Substitutions in a minibinder against a Pacificibacter TfoX N-terminal domain-containing protein

The target is the TfoX N-terminal domain-containing protein from Pacificibacter.

Target sequence: MKASDKIFTALAMSHKGVDVTQKGKSSVFDHAGNAFAKLGDNRSGFLKLGVSQHAAFVELCAAGAVVAEQQDGWTYLQLNSIDVALLADYIGAAYRSVAPKTRLSF

Starting binder sequence: SVLDHNDTPAQRRHKRMLFFAIERTVEERWRTVRRLRRAGVSRRETERRAQPHVERILRLIDMLT

Predicted structure:
Amino acid sequence: MKASDKIFTALAMSHKGVDVTQKGKSSVFDHAGNAFAKLGDNRSGFLKLGVSQHAAFVELCAAGAVVAEQQDGWTYLQLNSIDVALLADYIGAAYRSVAPKTRLSF
Amino acid sequence: SVLDHNDTPAQRRHKRMLFFAIERTVEERWRTVRRLRRAGVSRRETERRAQPHVERILRLIDMLT
């Protein structure tokens, strides 16, 4: 099953302490003011993967996703090119990059 | 829509419960995948056995809208 704007939003919002700011048709998801995910227009998503960016890019490309590395540790994703399970994993990784490490669930 | 500022308090509580269930199901899937892969189960079989978690995640997301 490929992802969508609805799926991206729900997965990002499912994490603790997430705030969302809507700017027109775009959404920015943050924890304590630190953005980790963005939903753009035209079925585009962005994840702040930081130092894990290159490993994520390699895996996503191997899975057939349309993905691009961007500046400042952001990764572009075309949502209809990525499986929901894989997206959930990477949204989780982006959230953990900005959230306190008080407890690891994995 | 998932994000609706017109939600009543009851609707907001319902959505928070759905978000909690989604997070828990994502965690359960991840733990299942990790356990099976550590036990030497093939990638294909692991994905097949984790598919019910993916389907539940999608159903929960559908209930948000």
């Amino acid at each position: 099953m490929k992802a969508s704007d609805k799926i991206f939003t729900a997965l990002a919002m499912s994490h603790k302490g997430v705030d969302v700011t809507q700017k027109g048709k775009s959404s920015v998801f943050d924890h304590a003011g630190n953005a980790f995910a963005k939903l753009g227009d035209n079925r585009s998503g962005f994840l702040k993967l930081g130092v894990s960016q290159h490993a994520a890019f390699v895996e996503l490309c191997a899975a057939g996703a349309v993905v691009a590395e961007q500046q400042d540790g952001w990764t572009y994703l075309q949502l209809n090119s990525i499986d929901v399970a894989l997206l959930a994993d990477y949204i989780g990784a982006a959230y953990r990059s900005v959230a306190p490490k008080t407890r690891l669930s994995f | 829509s998932v994000l609706d500022h017109n939600d009543t308090p009851a609707q907001r509580r319902h959505k928070r419960m759905l978000f909690f269930a989604i997070e828990r199901t994502v965690e359960e899937r991840w733990r299942t995948v990790r356990r099976l892969r550590r036990a030497g189960v093939s990638r294909r079989e692991t994905e097949r056995r984790a598919q019910p978690h993916v389907e539940r995640i999608l159903r929960l997301i559908d209930m948000l809208t």

All structures and outcomes described here are computed predictions, and none has been measured in an experiment.

The first design changes binder glutamate 23 to leucine and is predicted to impair binding severely. In the starting design, Glu23 lies in the first helix and rests against target Ser14, whereas with leucine the binder cannot be placed reliably on the target. This suggests that the site needs a side chain with a polar end. The starting design remains the running best.

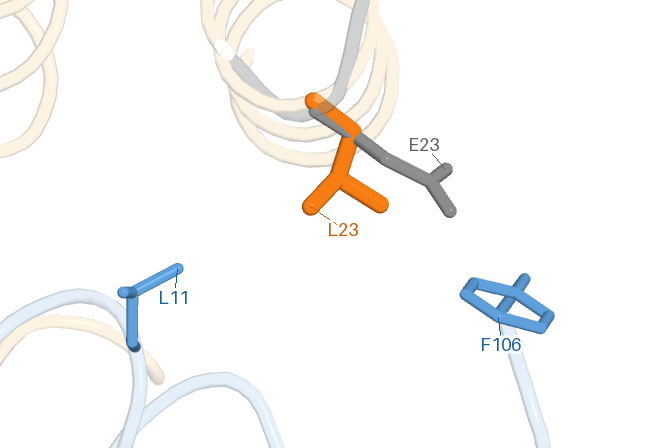
Glutamate 23 to leucine, with the old binder overlaid on the new pose, the old side chain in gray, the new one in orange, and target Leu11 and Phe106 in blue. The close-ups each come from a single predicted structure, whose polar contacts are dashed; the text counts only contacts that most of the models share.

Changing isoleucine 22 to proline is also predicted to impair binding greatly. Binder Ile22 meets target Ser14 from the first helix, and the proline variant has no dependable bound arrangement. Proline lacks the amide hydrogen used in helical hydrogen bonding, so it may distort the helix as well as remove a contact.

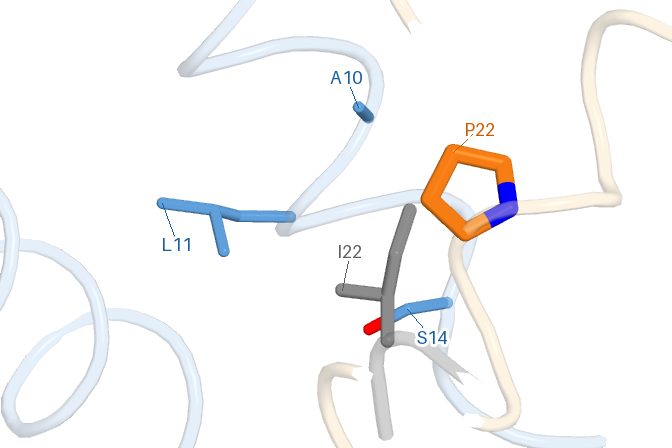
Isoleucine 22 to proline, shown with target Ala10, Leu11 and Ser14.

Two substitutions in the second helix, isoleucine 61 to leucine and aspartate 62 to phenylalanine, are together predicted to impair binding sharply. Binder Ile61 sits against target Lys6, Ile7, Ala10 and Leu11, while Asp62 forms a salt bridge with that same lysine. After the change, the position of the binder is uncertain. Either the altered branching or the lost charge could be responsible, and this design cannot separate them.

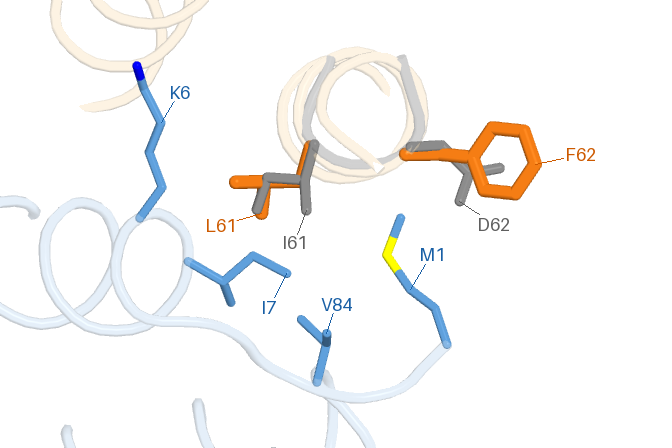
Isoleucine 61 to leucine and aspartate 62 to phenylalanine, with the old binder overlaid on the new pose beside target Met1, Lys6, Ile7 and Val84.

A design combining leucine 3 to asparagine with isoleucine 22 to asparagine is predicted to impair binding heavily. Leu3, in the binder's N-terminal loop, lies against target Thr9 and Val20, and binder Ile22 against target Ser14. With both asparagines, no convincing complex emerges. Polar amides are costly to bury and plausibly make poor replacements for these hydrocarbon side chains, although the share of each is unknown.

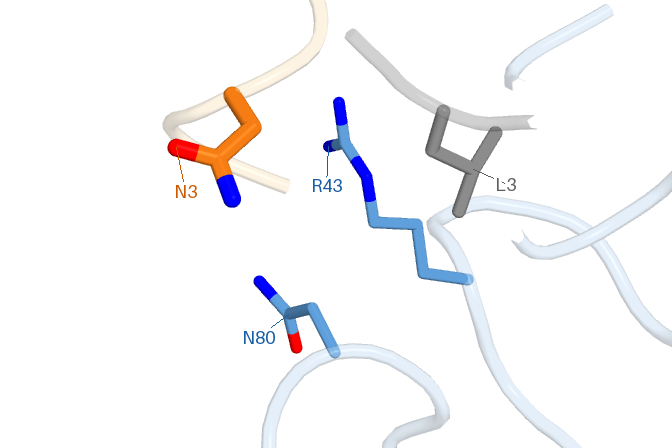
Leucine 3 to asparagine, with the old binder overlaid on the new pose beside target Arg43 and Asn80.

Isoleucine 22 to leucine is predicted to impair binding by a wide margin. Where isoleucine contacts target Ser14, leucine leaves the binder without a well-defined placement. The two residues are equal in size and similarly hydrophobic, so shape is the likely cause: isoleucine branches at the beta carbon, next to the backbone, and leucine one carbon farther out.

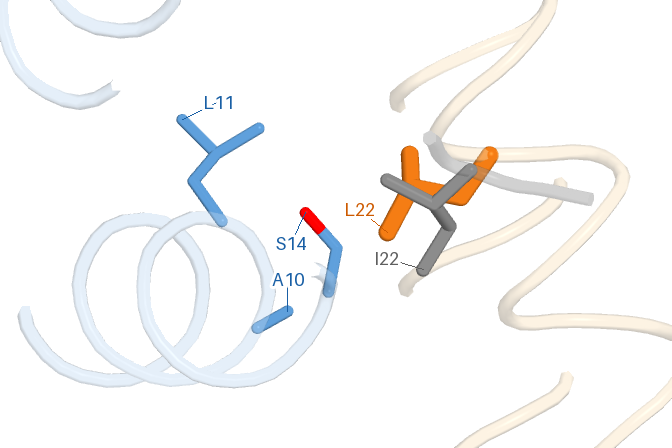
Isoleucine 22 to leucine, shown with target Ala10, Leu11 and Ser14.

In the N-terminal loop, changing valine 2 to tyrosine is predicted to impair binding strongly. Binder Val2 leans on Thr9 in a target helix, but the tyrosine complex is too uncertain for its contacts to be read. A large aromatic ring may not fit where the compact valine lies.

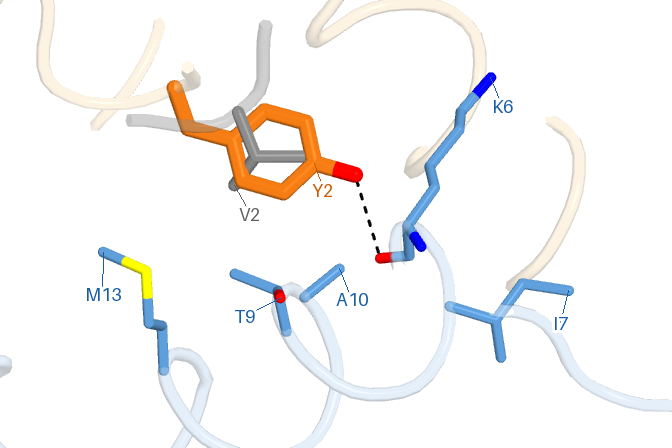
Valine 2 to tyrosine, shown with target Lys6, Ile7, Thr9, Ala10 and Met13.

The substitution of isoleucine 22 to threonine is likewise predicted to impair binding severely, and the starting design is still the running best. The contact with target Ser14 gives way to an unresolved binding mode. Threonine keeps the beta branch but is smaller and carries a hydroxyl. Taken with the leucine result, this suggests that the position needs both beta branching and a nonpolar surface.

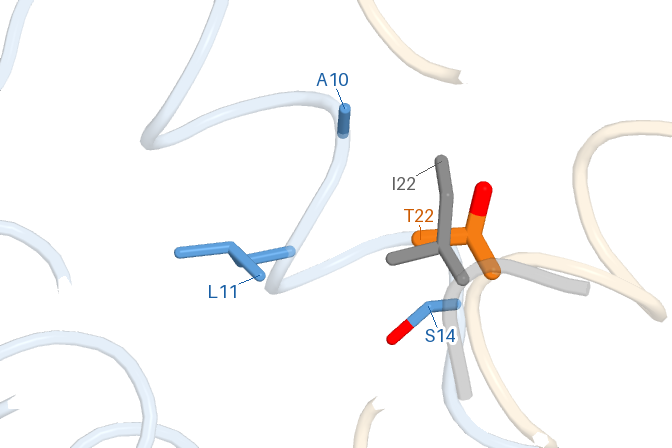
Isoleucine 22 to threonine, shown with target Ala10, Leu11 and Ser14.

Changing glutamate 23 to arginine is predicted to improve binding, and this design becomes the running best. Glutamate contacts only target Ser14, whereas arginine keeps that contact and extends to target His15 and Lys16. Its long chain probably covers more of the surface where the target helix ends, while its charged tip can stay hydrated. No salt bridge appears, so reach is a likelier explanation than charge pairing.

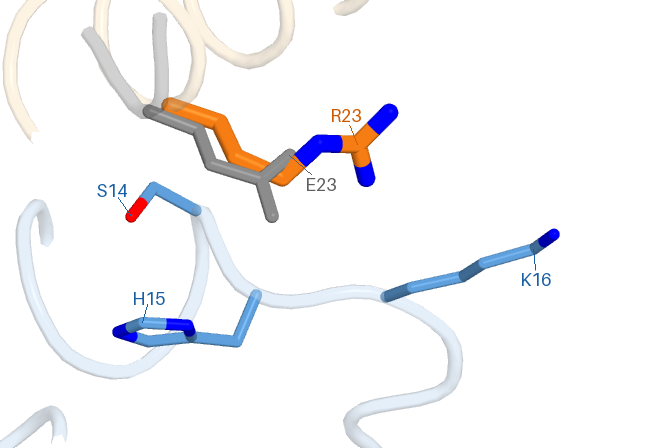
Glutamate 23 to arginine, shown with target Ser14, His15 and Lys16.

With Arg23 in place, phenylalanine 20 to arginine and valine 26 to isoleucine are together predicted to improve binding, and both are carried forward. Position 20, in the first helix, has no persistent target contact before or after. Farther along that helix, Val26 grazes target Leu11, and the larger isoleucine brushes target Ser14 as well. Binder Arg23 also gains a hydrogen bond to the backbone of that serine. Fuller packing, the new bond or the removal of an aromatic group could each help, and neither substitution can be credited alone.

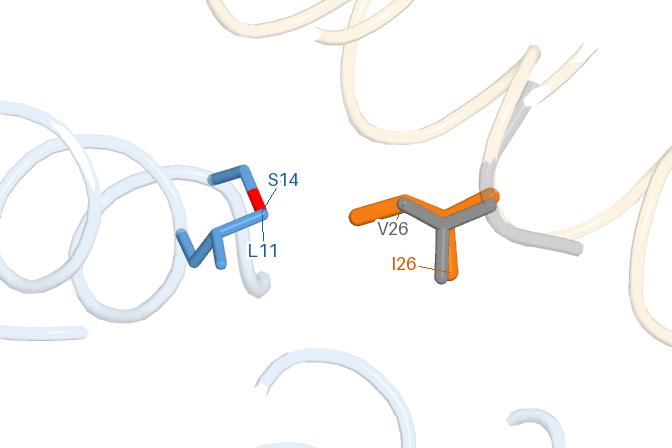
Valine 26 to isoleucine, shown with target Leu11 and Ser14.

In the second helix, valine 54 to alanine is predicted to impair binding greatly, so valine is retained. Both side chains make only glancing contact with target Ala85, which does not explain so large an effect. Valine may instead support the packing between the binder's own helices.

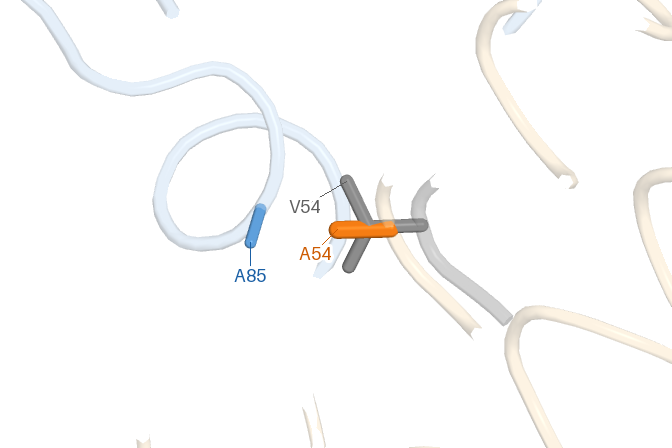
Valine 54 to alanine, shown with target Ala85.

Arginine 34 to lysine is predicted to leave binding about the same and is not adopted. From the first helix, arginine lightly touches target Phe106, and lysine makes an equally faint contact with target Ser105. Exchanging one long, positive side chain for another seems to matter little at this edge of the interface.

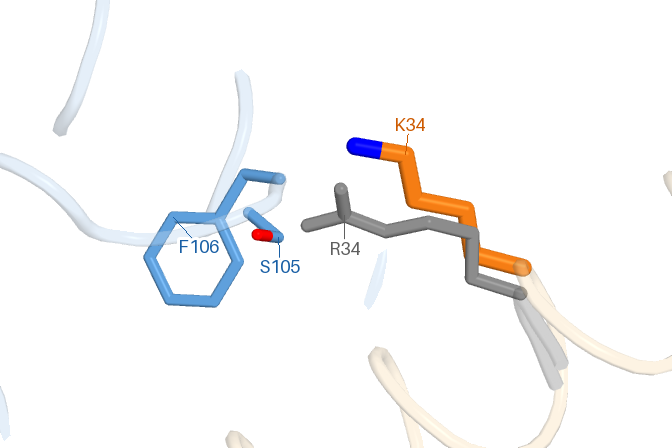
Arginine 34 to lysine, shown with target Ser105 and Phe106.

A design changing arginine 31 to methionine is predicted to bind much like the running best, which stays as it is. Neither residue at this first-helix position engages the target consistently, so removing the charge presumably costs the interface nothing, and the added hydrophobic surface finds no partner.

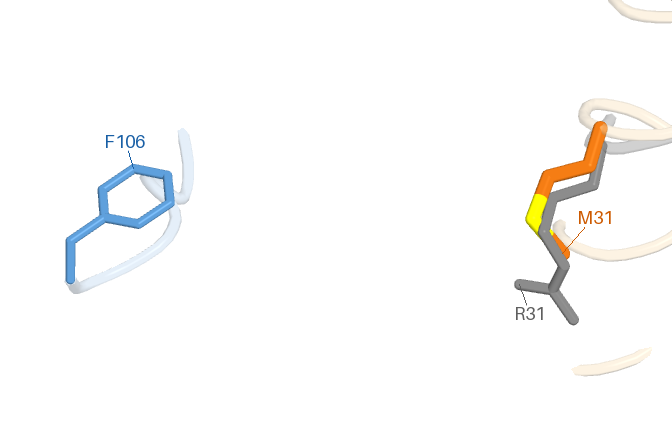
Arginine 31 to methionine, shown with target Phe106.

Changing arginine 23 to leucine is predicted to impair binding drastically, and arginine stays. In the running best, Arg23 hydrogen bonds to the backbone of target Ser14 and lies against that residue and target Lys16. The leucine variant yields no trustworthy complex. Leucine fares poorly in place of both glutamate and arginine, which supports a need for a polar end at this position.

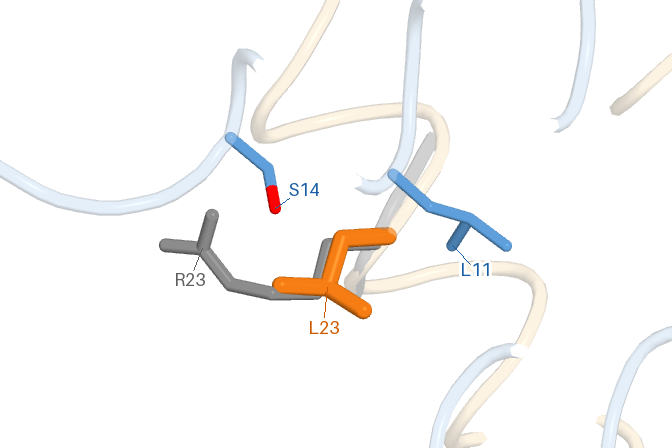
Arginine 23 to leucine, with the old binder overlaid on the new pose beside target Leu11 and Ser14.

Tryptophan 30 to alanine is predicted to improve binding and gives the new running best. Before the substitution, this first-helix tryptophan only skims target Asp89. Afterward, alanine just reaches target Ala85, and the binder shifts on the target. Binder Arg16 gains a hydrogen bond to the backbone of target Val18, binder Arg20 settles against target Ser14, and binder Ile22 moves from that serine to target Ala10. In exchange, binder Arg23 loses its bond to the backbone of target Ser14 and its contact with target Lys16. Since alanine itself touches so little, the benefit probably comes from removing a bulky ring and letting the helix sit differently.

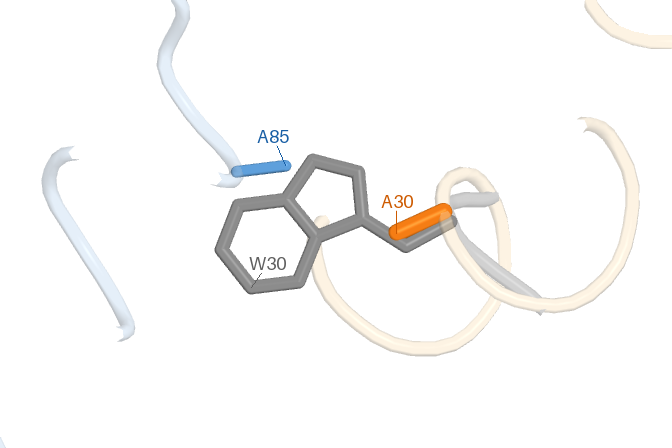
Tryptophan 30 to alanine, with the old binder overlaid on the new pose beside target Ala85.

Changing binder alanine 10 to glutamate has no appreciable effect on predicted binding and is not kept. This position, early in the first helix, makes no lasting target contact with either side chain, so the added carboxylate probably faces solvent.

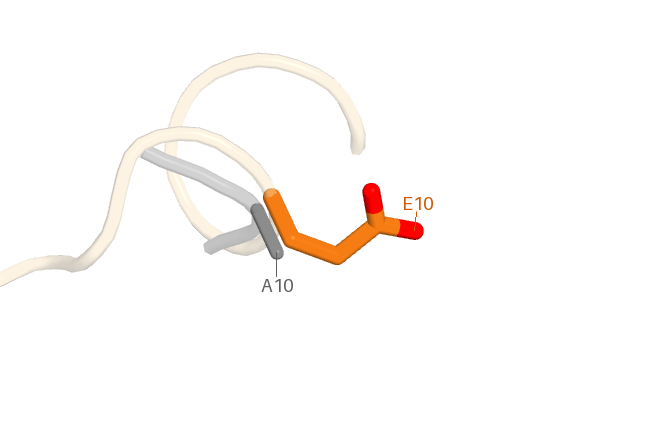
Binder alanine 10 to glutamate, with no target residue near enough to be drawn.

Isoleucine 22 to valine is predicted to leave binding essentially unchanged, and the running best keeps isoleucine. Both residues rest on target Ala10, and in the valine design binder Thr65 also comes against target Lys6. Valine is nonpolar and beta-branched, a combination that proline, asparagine, leucine and threonine all lack. Those residues were tested in the starting design, however, so the shifted interface may also contribute to this tolerance.

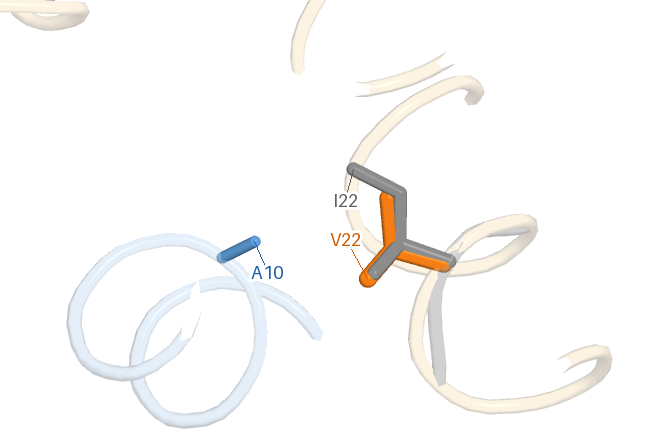
Isoleucine 22 to valine, shown with target Ala10.

The substitution of leucine 3 to proline is predicted to be roughly neutral for binding and is not carried forward. Proline lies against target Thr9 and Val20, just as leucine does. A loop generally accepts proline more readily than the middle of a helix, and the ring appears to supply enough nonpolar surface for this patch.

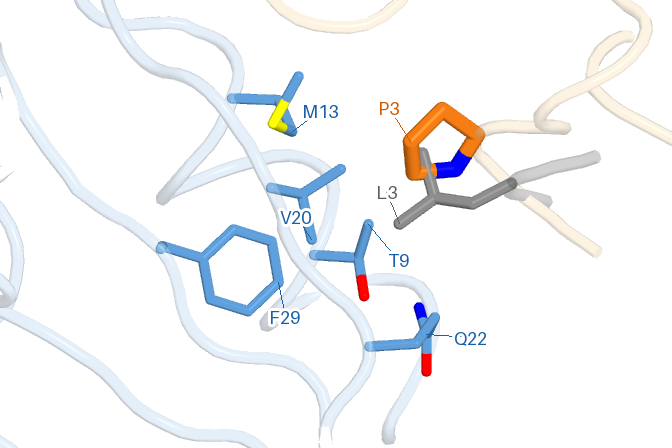
Leucine 3 to proline, shown with target Thr9, Met13, Val20, Gln22 and Phe29.

Pairing aspartate 62 to alanine with threonine 65 to aspartate leaves predicted binding about level, and the running best is unchanged. Binder Asp62, which pairs with target Lys6 in the starting design, has no stable target contact in the running best, and alanine has none either. At the binder's C terminus, aspartate turns the light contact of Thr65 with target Lys6 into a salt bridge. Such an ion pair at a chain end may gain little over the hydration it replaces, although the two substitutions could also offset each other.

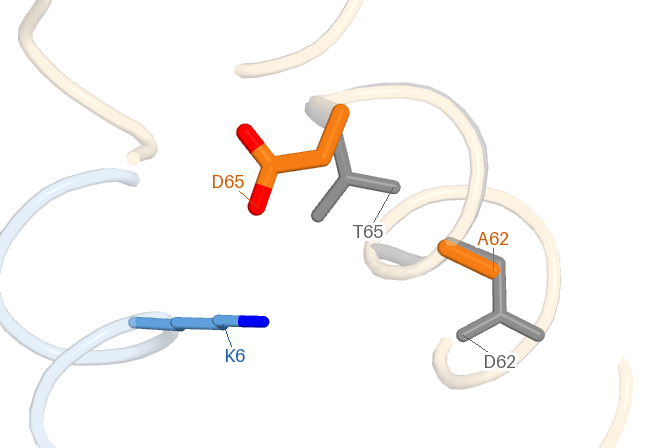
Threonine 65 to aspartate and aspartate 62 to alanine, shown with target Lys6.

The best design overall carries glutamate 23 to arginine, phenylalanine 20 to arginine, valine 26 to isoleucine and tryptophan 30 to alanine. Together these substitutions are predicted to improve binding greatly over the starting design, and the interface is modelled with confidence.

Final binder sequence: SVLDHNDTPAQRRHKRMLFRAIRRTIEERARTVRRLRRAGVSRRETERRAQPHVERILRLIDMLT

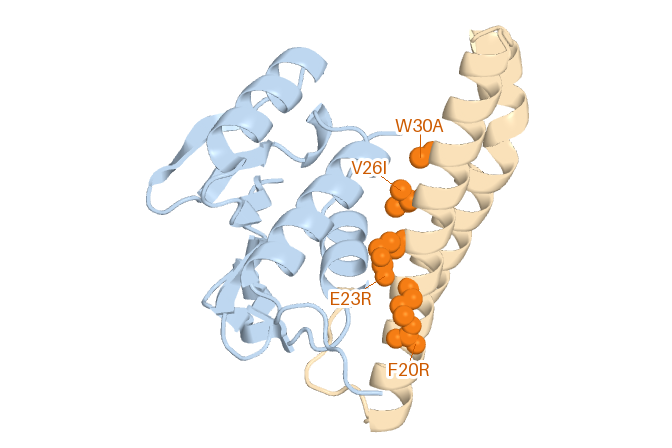
The whole final complex, with the target in pale blue, the binder in pale orange and the side chains that differ from the start as orange spheres.

The predictions favor a binder that covers the target helix from Lys6 to Ser14 with nonpolar side chains and meets its end with long polar ones. In the binder's first helix, Phe19 lies on target Ala10, Met13 and Ser14, Ile22 on target Ala10, and Ile26 on target Leu11 and Val84. Position 22 does best with a nonpolar, beta-branched residue. Position 23 favors arginine, which in the final complex contacts target Leu11, Ser14 and His15 and hydrogen bonds to the serine. Binder Arg20 also meets that serine, while binder Arg16 bonds to the backbone of target Val18.

Around this center, the predictions favor a compact valine at binder position 2, against target Lys6 and Thr9, and leucine or proline at position 3, against target Thr9 and Val20. Aliphatic residues carry the contacts of the second helix, with Val54, Ile57 and Leu58 around target Met1, and Ile61 on target Lys6 and Ile7. Alanine is preferred to tryptophan at binder position 30, while the substitutions tried at 10, 31 and 34 make little difference. The changes to avoid are leucine at 23, proline, leucine or threonine at 22, tyrosine at 2 and alanine at 54, along with two tested only as pairs: asparagines at 3 and 22, and leucine at 61 with phenylalanine at 62.